# A nanobody on the helices of a hemerythrin-like protein

The starting design was a nanobody set against a helical face of a hemerythrin-like domain-containing protein from Bacillota.

Target: MKYEMKEDYYTGIEFVDKEHAKLFSICNEAYELLTNEFIPDKYDYILSVVQELKDYTKYHFQHEEEYMVSIGYKRLLSQKVDHADFIEKMDSFDTSNIDENQKESLLELLNFLNDWLVGHIYMKDKLIGE

Starting nanobody, numbered sequentially along the chain: QVQLQESGGGLVQAGGSLRLSCAASGRLDWVFSIAWFRQTPGKEREFVAAIRLLSGSTLYADSVKGRLTISRGNAKNTVSLQMNVLKPDDTAVYYCAAVEGLLLSSAAYWGQGTQVTVSS

Predicted structure:
């Protein structure tokens, strides 16, 4: 597995931990698609995979924020800012036209998502369960 | 466990139309797509169409673009495949699949299949 859900990443909130595990899983699937020499390089399919990864990330943030509202979480606004900033950065990666350089750009997006997610879990999401 | 039930198959004349339906039930937590595959005797199962459950976006095999349309059904967790301008080559058993992952090659739960027969 290129991207790993490690024991230290668990927050203790069941749906959050499940959705984090899903994010790592779909990052690995996207990585395999982009690096597997035997899978046909179909533009529409690759775009569909990348777009669904982005959409699931946005869904996860919405679901977390809804939970934080439901419990009156004191740091909700800080979380919303972090989520909005990440979405803006994620959408800044050029995925509109896949050419010879696009696989490298998409791999950069995956690494960025993984690094951000790990950091965000440690610094912010684990505090929700306290 | 996910359970899938296809319906709507049958016999139709070339140029005609059919509407297939797939109802999914059970735990859909890891299901990212509902897809249709088809299989003719002696051949491997081939991808036809998929719909992403979260976004509603769709993907089609080149052989069916413009003739087949996948969409969400009226009932919860149902998916329809509208099949227009049918050709004898579209004759197959059509399977609904609940795909547990982002890739269409990911593990899936499968329905029992519904026969579509297109006569000349």
């Amino acid at each position: 597995m290129k991207y790993e859900m490690k024991e230290d990443y668990y927050t203790g909130i069941e749906f959050v931990d499940k959705e984090h595990a899903k994010l790592f899983s779909i990052c690995n699937e996207a990585y395999e698609l982009l690096t597997n020499e035997f899978i046909p390089d179909k533009y529409d399919y690759i775009l569909s995979v990348v777009q669904e990864l982005k959409d699931y990330t946005k869904y996860h943030f919405q679901h977390e924020e809804e939970y934080m509202v439901s419990i009156g979480y004191k740091r909700l606004l800080s979380q919303k800012v972090d989520h909005a900033d990440f979405i803006e950065k994620m959408d800044s990666f050029d995925t509109s036209n896949i050419d010879e350089n696009q696989k490298e750009s998409l791999l950069e997006l995956l690494n960025f998502l993984n690094d951000w997610l790990v950091g965000h879990i440690y610094m912010k999401d684990k505090l929700i369960g306290e | 466990q996910v359970q899938l039930q296809e319906s709507g198959g049958g016999l139709v004349q070339a140029g005609g139309s059919l509407r297939l339906s797939c109802a999914a039930s059970g735990r859909l937590d890891w299901v990212f797509s509902i897809a249709w595959f088809r299989q003719t005797p002696g051949k491997e199962r081939e991808f036809v169409a998929a719909i992403r459950l979260l976004s509603g976006s769709t993907l089609y095999a080149d052989s069916v673009k413009g003739r087949l349309t996948i969409s969400r059904g009226n009932a919860k967790n149902t998916v329809s495949l509208q099949m227009n301008v049918l050709k004898p080559d579209d004759t197959a058993v059509y399977y609904c699949a609940a795909v547990e992952g982002l890739l269409l090659s990911s593990a899936a739960y499968w329905g029992q299949g519904t026969q579509v027969t297109v006569s000349s």

CDR3 laid Leu102, Leu103 and Leu104 across a largely hydrophobic patch formed by the target's Ile26, Leu33, Tyr45 and Val49, and hydrogen-bonded to target Glu29 and Tyr45. CDR2 lay along the target's helix from Tyr45 to Tyr59, while CDR1 reached target Lys22 and its neighbours. All structures and binding effects here were computed rather than measured, and may be mistaken. Each step was compared with the reference, the best design up to that point.

## Leu53 to Glu

Leu53, in the binder's CDR2, had no steady contact with the target. With Glu there, predicted binding was far weaker than for the starting design. The variant found no reliable pose, and the contacts offered no explanation.

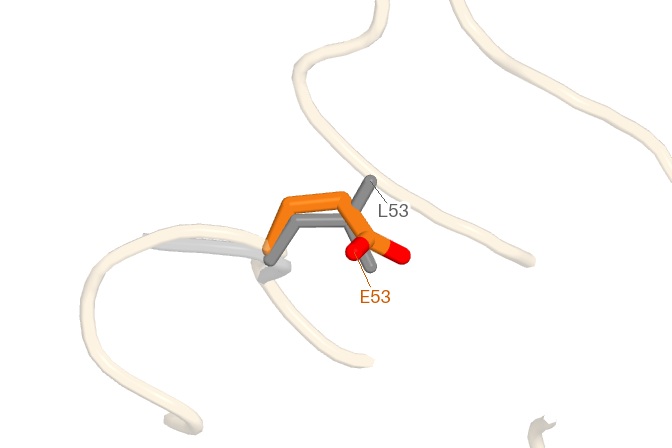
Leu53 to Glu, overlaid on the earlier pose, with the old side chain gray and the new one orange; target residues, blue elsewhere, are too distant to appear. Throughout, dashed lines are the polar contacts of just the one model drawn; the text goes by what most predictions agree on, which may be fewer bonds.

## Leu102 to Ile

Leu102 of CDR3 rested against target Ile26, Glu29, Val49 and Glu52, with a backbone hydrogen bond to Glu29. Modelled affinity improved greatly with Ile, and this variant became the reference. The partners were unchanged, so the gain may have come from a β-branched side chain fitting the same hollow more snugly or steadying the loop.

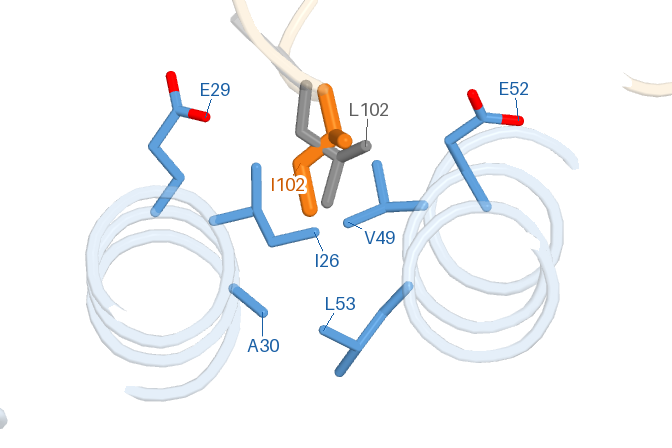
Leu102 to Ile among target Ile26, Glu29, Ala30, Val49, Glu52 and Leu53.

## Ser55 to Lys and Ser105 to Met

Ser55 in CDR2 only grazed target Asp55, as Ser105 in CDR3 did target Tyr45. Relative to the reference, computed binding deteriorated sharply. No convincing pose emerged. Either long side chain might have crowded the edge of the interface.

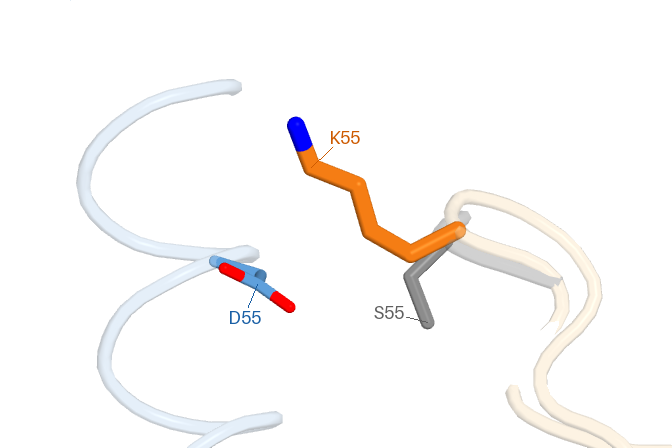
Ser55 to Lys beside target Asp55, overlaid on the earlier pose.

## Leu54 to Tyr and Ile102 to Val

Leu54 of CDR2 lay against target Asp55, Tyr56 and Tyr59, while Ile102 filled the hollow by target Ile26 and Val49. The expected strength of binding shrank considerably.

Tyr54 hydrogen-bonded to target Glu52 but left Asp55. Nearby, binder Arg52 traded its bond to target Ser48 for a salt bridge with Glu52, and binder Phe32 came away from target Tyr56. Val102 kept its partners, though with one carbon fewer to fill the space. Either substitution could have been responsible.

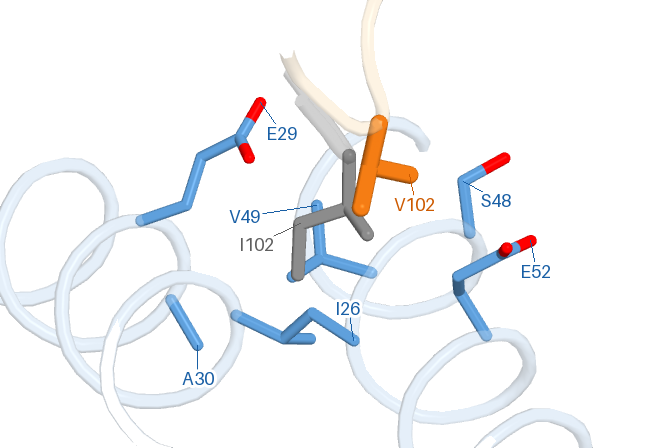
Ile102 to Val among target Ile26, Glu29, Val49 and Glu52.

## Ile102 to Pro and Leu103 to Ile

Beside Ile102 and its backbone bond to target Glu29, binder Leu103 covered target Glu29, Leu33 and Val49. The pair of substitutions left predicted binding much weakened, with no settled pose. Proline lacks an amide hydrogen and may have disrupted the backbone bond, though branching at 103 could also have distorted the loop.

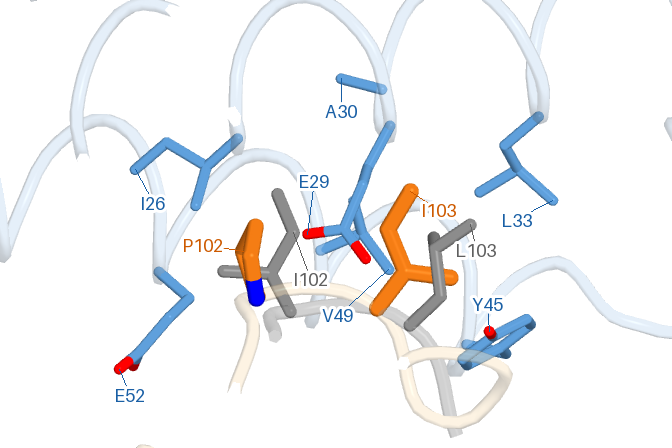
Ile102 to Pro and Leu103 to Ile near target Ile26, Glu29, Leu33 and Val49, overlaid on the earlier pose.

## Leu53 to Glu, with Ile102 in place

Binder Leu53 still had no lasting target contact in the reference. In silico, Glu again lowered affinity substantially.

This time there was a pose, in which Glu53 made no steady contact either. Binder Ser55 and Leu103 gained hydrogen bonds, but Phe32 shifted from target Glu52 and Tyr56 toward Lys22, and Leu103 left target Val49. The cost therefore seemed indirect, perhaps arising from how the loops sat in this background.

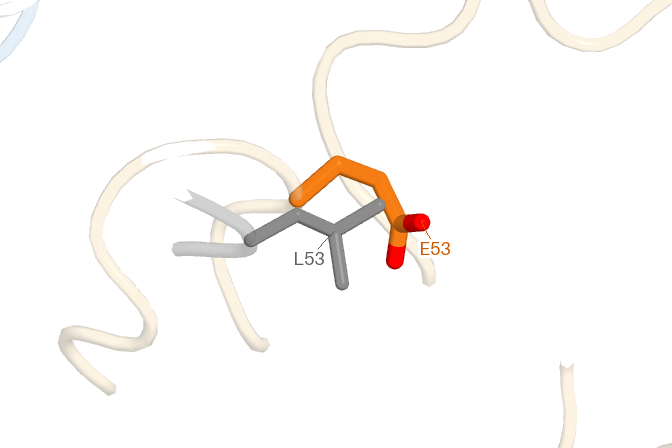
Leu53 to Glu, with no target residue near enough to draw.

## Arg52 to Phe and Leu59 to Ile

In CDR2, Arg52 hydrogen-bonded to target Ser48 and leaned on Glu52, while Leu59 touched target Asp44 and Tyr45. Modelled binding came out far below the reference. Without a dependable pose, the effects of losing the arginine and reshaping position 59 could not be separated.

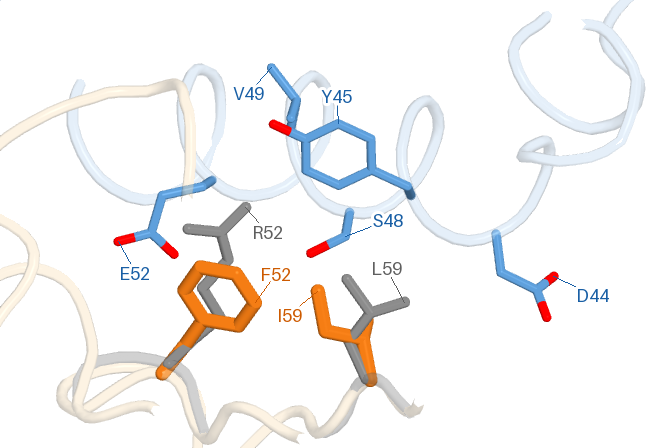
Arg52 to Phe and Leu59 to Ile near target Asp44, Tyr45, Ser48 and Glu52, overlaid on the earlier pose.

## Leu54 to Phe and Val99 to Ile

Binder Leu54 sat against target Asp55, Tyr56 and Tyr59; Val99 of CDR3 had no steady target contact. Predicted affinity improved, and both substitutions passed into the new reference.

Phe54 kept those partners and added packing and a backbone hydrogen bond with target Glu52. Binder Leu53 also bonded to Glu52 through its backbone, and Ser55 reached target Gln51, although Leu103 lost target Val49. An aromatic ring plausibly suited the two tyrosines, but Ile99, still away from the target, may have helped from within the binder.

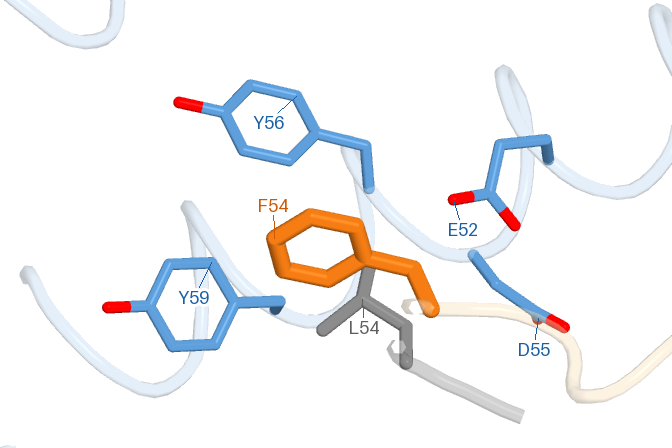
Leu54 to Phe against target Glu52, Asp55, Tyr56 and Tyr59.

## Asp29 to Arg and Leu104 to Ile

Asp29 of CDR1 made a backbone hydrogen bond to target Lys22. Leu104 of CDR3 lay on target Tyr45 and bonded to it through the backbone. Computed binding deteriorated severely, and the variant could not be placed reliably. Arg29 would have brought positive charge toward target Lys18 and Lys22, but the change at 104 might have sufficed alone.

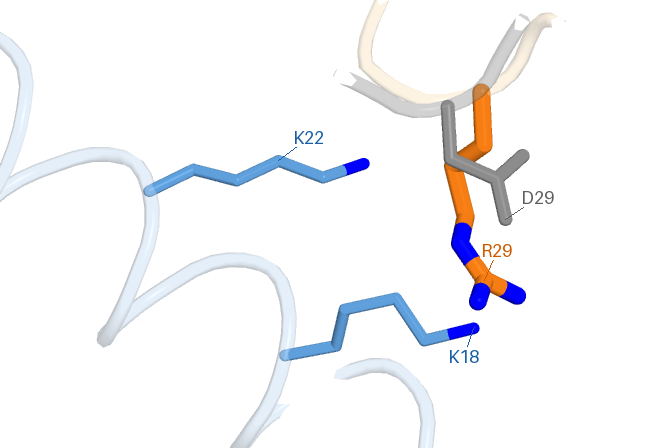
Asp29 to Arg near target Lys18 and Lys22, overlaid on the earlier pose.

## Trp30 to Asp and Ile102 to Val

Trp30 of CDR1 rested on target Lys22, and Ile102 by now reached target Leu53 as well as its earlier partners. The expected strength of binding fell steeply.

Asp30 still touched Lys22 but formed no salt bridge. Val102 lost target Glu52 and Leu53, and binder Ser106 lost its bond to target Glu29. Both poorly predicted Val102 variants were consistent with an underfilled hollow, though neither isolated that substitution.

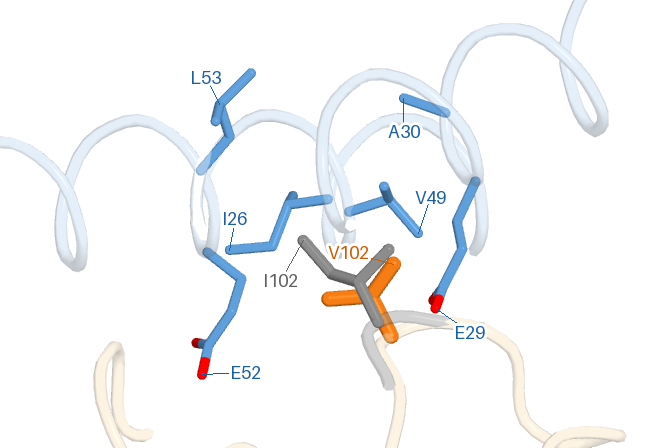
Ile102 to Val among target Ile26, Glu29, Val49, Glu52 and Leu53.

## Arg52 to Tyr and Gly101 to Leu

Binder Arg52 held target Ser48 and lay along Glu52, while Gly101 of CDR3 just brushed target Glu29. Predicted binding was greatly weakened relative to the reference, and no trustworthy pose resulted. Leucine may have denied CDR3 a conformation that glycine allowed, but Tyr52 could equally have been at fault.

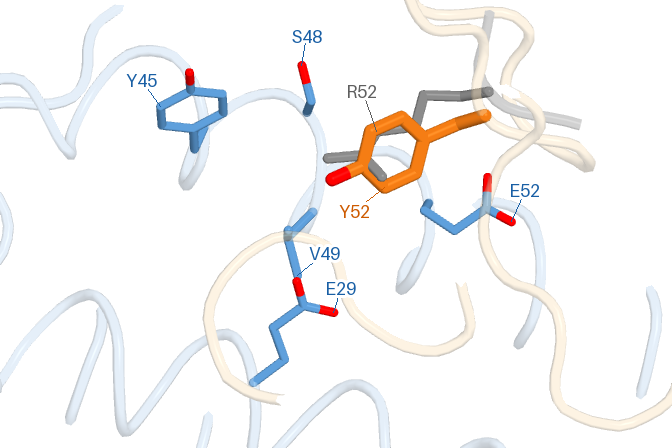
Arg52 to Tyr with target Glu29, Tyr45, Ser48, Val49 and Glu52.

## Ser106 to Val

Ser106 of CDR3 hydrogen-bonded to target Glu29. In silico, Val lowered affinity markedly. It made no steady target contact, and nothing else in the interface changed, which pointed to the serine hydroxyl as an important partner for the carboxylate.

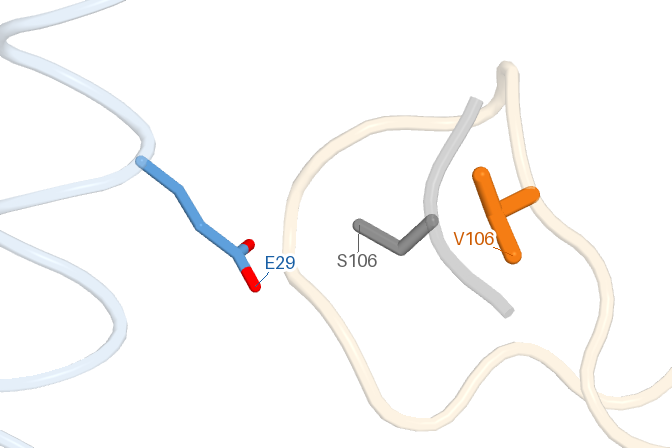
Ser106 to Val beside target Glu29.

## Ser105 to Thr

Binder Ser105 made only glancing contact with target Tyr45. With Thr, modelled binding seemed about level with the reference, so Ser was retained. The contact stayed marginal, suggesting that the extra methyl group had little to meet.

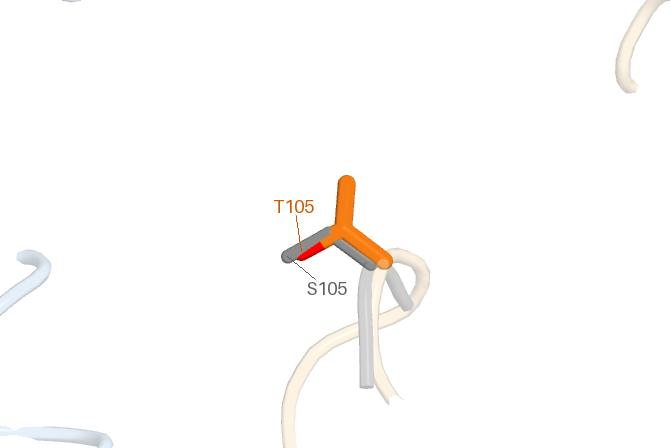
Ser105 to Thr, with no target residue close enough to show.

## Leu104 to Gly

Binder Leu104 engaged target Tyr45 through both packing and a backbone hydrogen bond. Predicted affinity worsened drastically with Gly. The pose became uncertain, probably because glycine removed the surface that met the ring and loosened the loop.

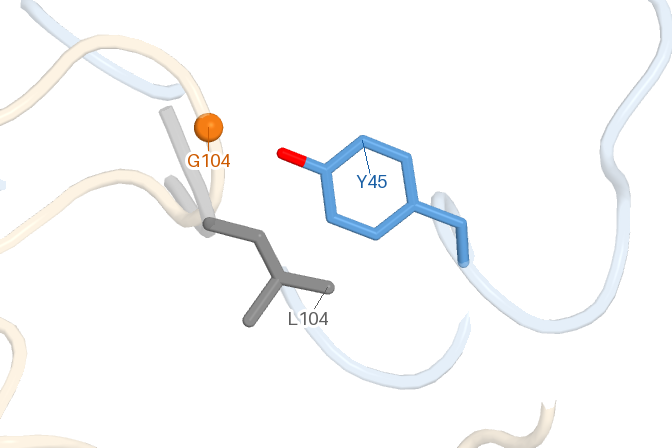
Leu104 to Gly by target Tyr45, overlaid on the earlier pose.

## Leu104 to Ile

The same binder leucine on target Tyr45 was changed to its isomer, this time alone. Computed binding deteriorated heavily. Ile104 kept both the packing and the hydrogen bond, and only binder Ile102's contact with target Leu53 disappeared. That hardly explained so large a drop; branching next to the backbone may have subtly shifted CDR3.

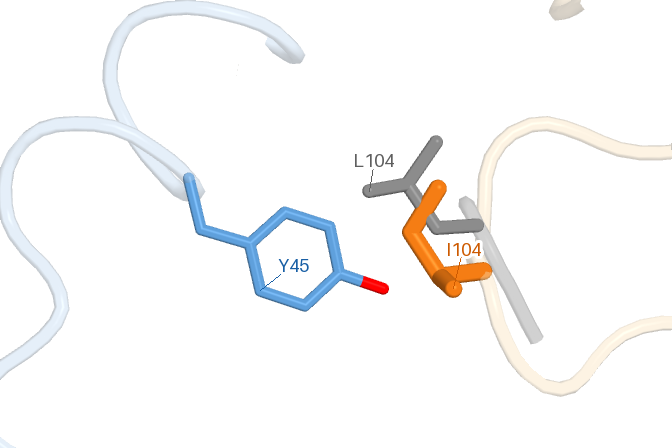
Leu104 to Ile against target Tyr45.

## Arg52 to Trp and Leu53 to Glu

Binder Arg52 hydrogen-bonded to target Ser48 and lay against it and Glu52, while binder Leu53 bonded to target Glu52 through its backbone. The expected strength of binding grew, and the variant became the reference.

Trp52 gave up the hydrogen bond but spread across target Tyr45, Ser48 and Glu52, and Glu53 kept the backbone bond. Binder Leu103 regained target Val49, while Leu59 lost target Ser48 and Ile102 lost target Leu53. The broad indole was a plausible source of the gain, given Glu53's poor predictions alone. Those came from earlier backgrounds, however, so the credit remained unassigned.

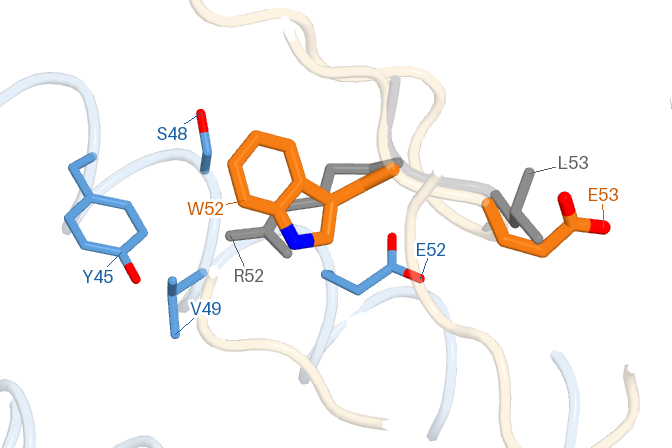
Arg52 to Trp and Leu53 to Glu near target Tyr45, Ser48, Val49 and Glu52.

## The resulting design

The best design overall carried Trp52, Glu53, Phe54, Ile99 and Ile102. It had a confidently modelled interface and was predicted to bind far better than the start.

Final nanobody: QVQLQESGGGLVQAGGSLRLSCAASGRLDWVFSIAWFRQTPGKEREFVAAIWEFSGSTLYADSVKGRLTISRGNAKNTVSLQMNVLKPDDTAVYYCAAIEGILLSSAAYWGQGTQVTVSS

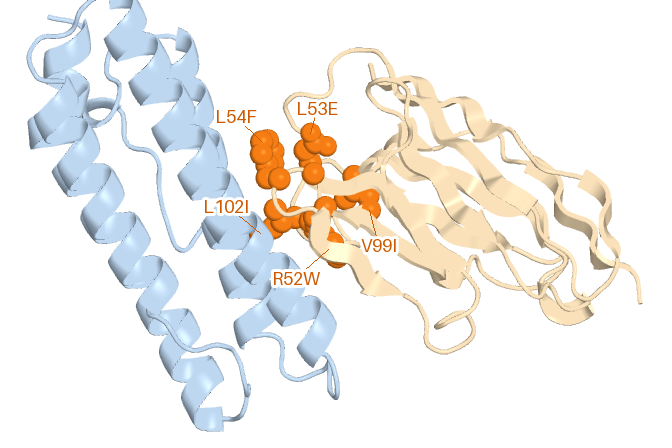
The whole complex, with the target pale blue, the binder pale orange and the side chains that differ from the start as orange spheres.

## What the target wants from a binder

The predictions favored a precisely shaped hydrophobic CDR3: Ile at 102 between target Ile26 and Val49, Leu retained at 103 by target Leu33, and Leu at 104 on target Tyr45. Even swapping Leu and Ile mattered, in opposite directions at 102 and 104. Target Glu29 appeared to want hydrogen bonds from the binder's backbone at 102 and from Ser106.

In CDR2 they favored Trp52 across target Tyr45, Ser48 and Glu52, and Phe54 against target Tyr56 and Tyr59, although each arrived with a second substitution. CDR1 kept Asp29, finally salt-bridged to target Lys22, with Trp30 beside it and Phe32 on target Ile26 and Tyr56. Position 105 accepted Ser or Thr.

The predictions argued against Gly or Ile at 104, Val at 106, and Glu53 on its own in the earlier backgrounds. Val or Pro at 102, Phe or Tyr at 52, Tyr at 54 and Arg at 29 also appeared only in poorly predicted variants, but always in pairs, so the case against each was less certain.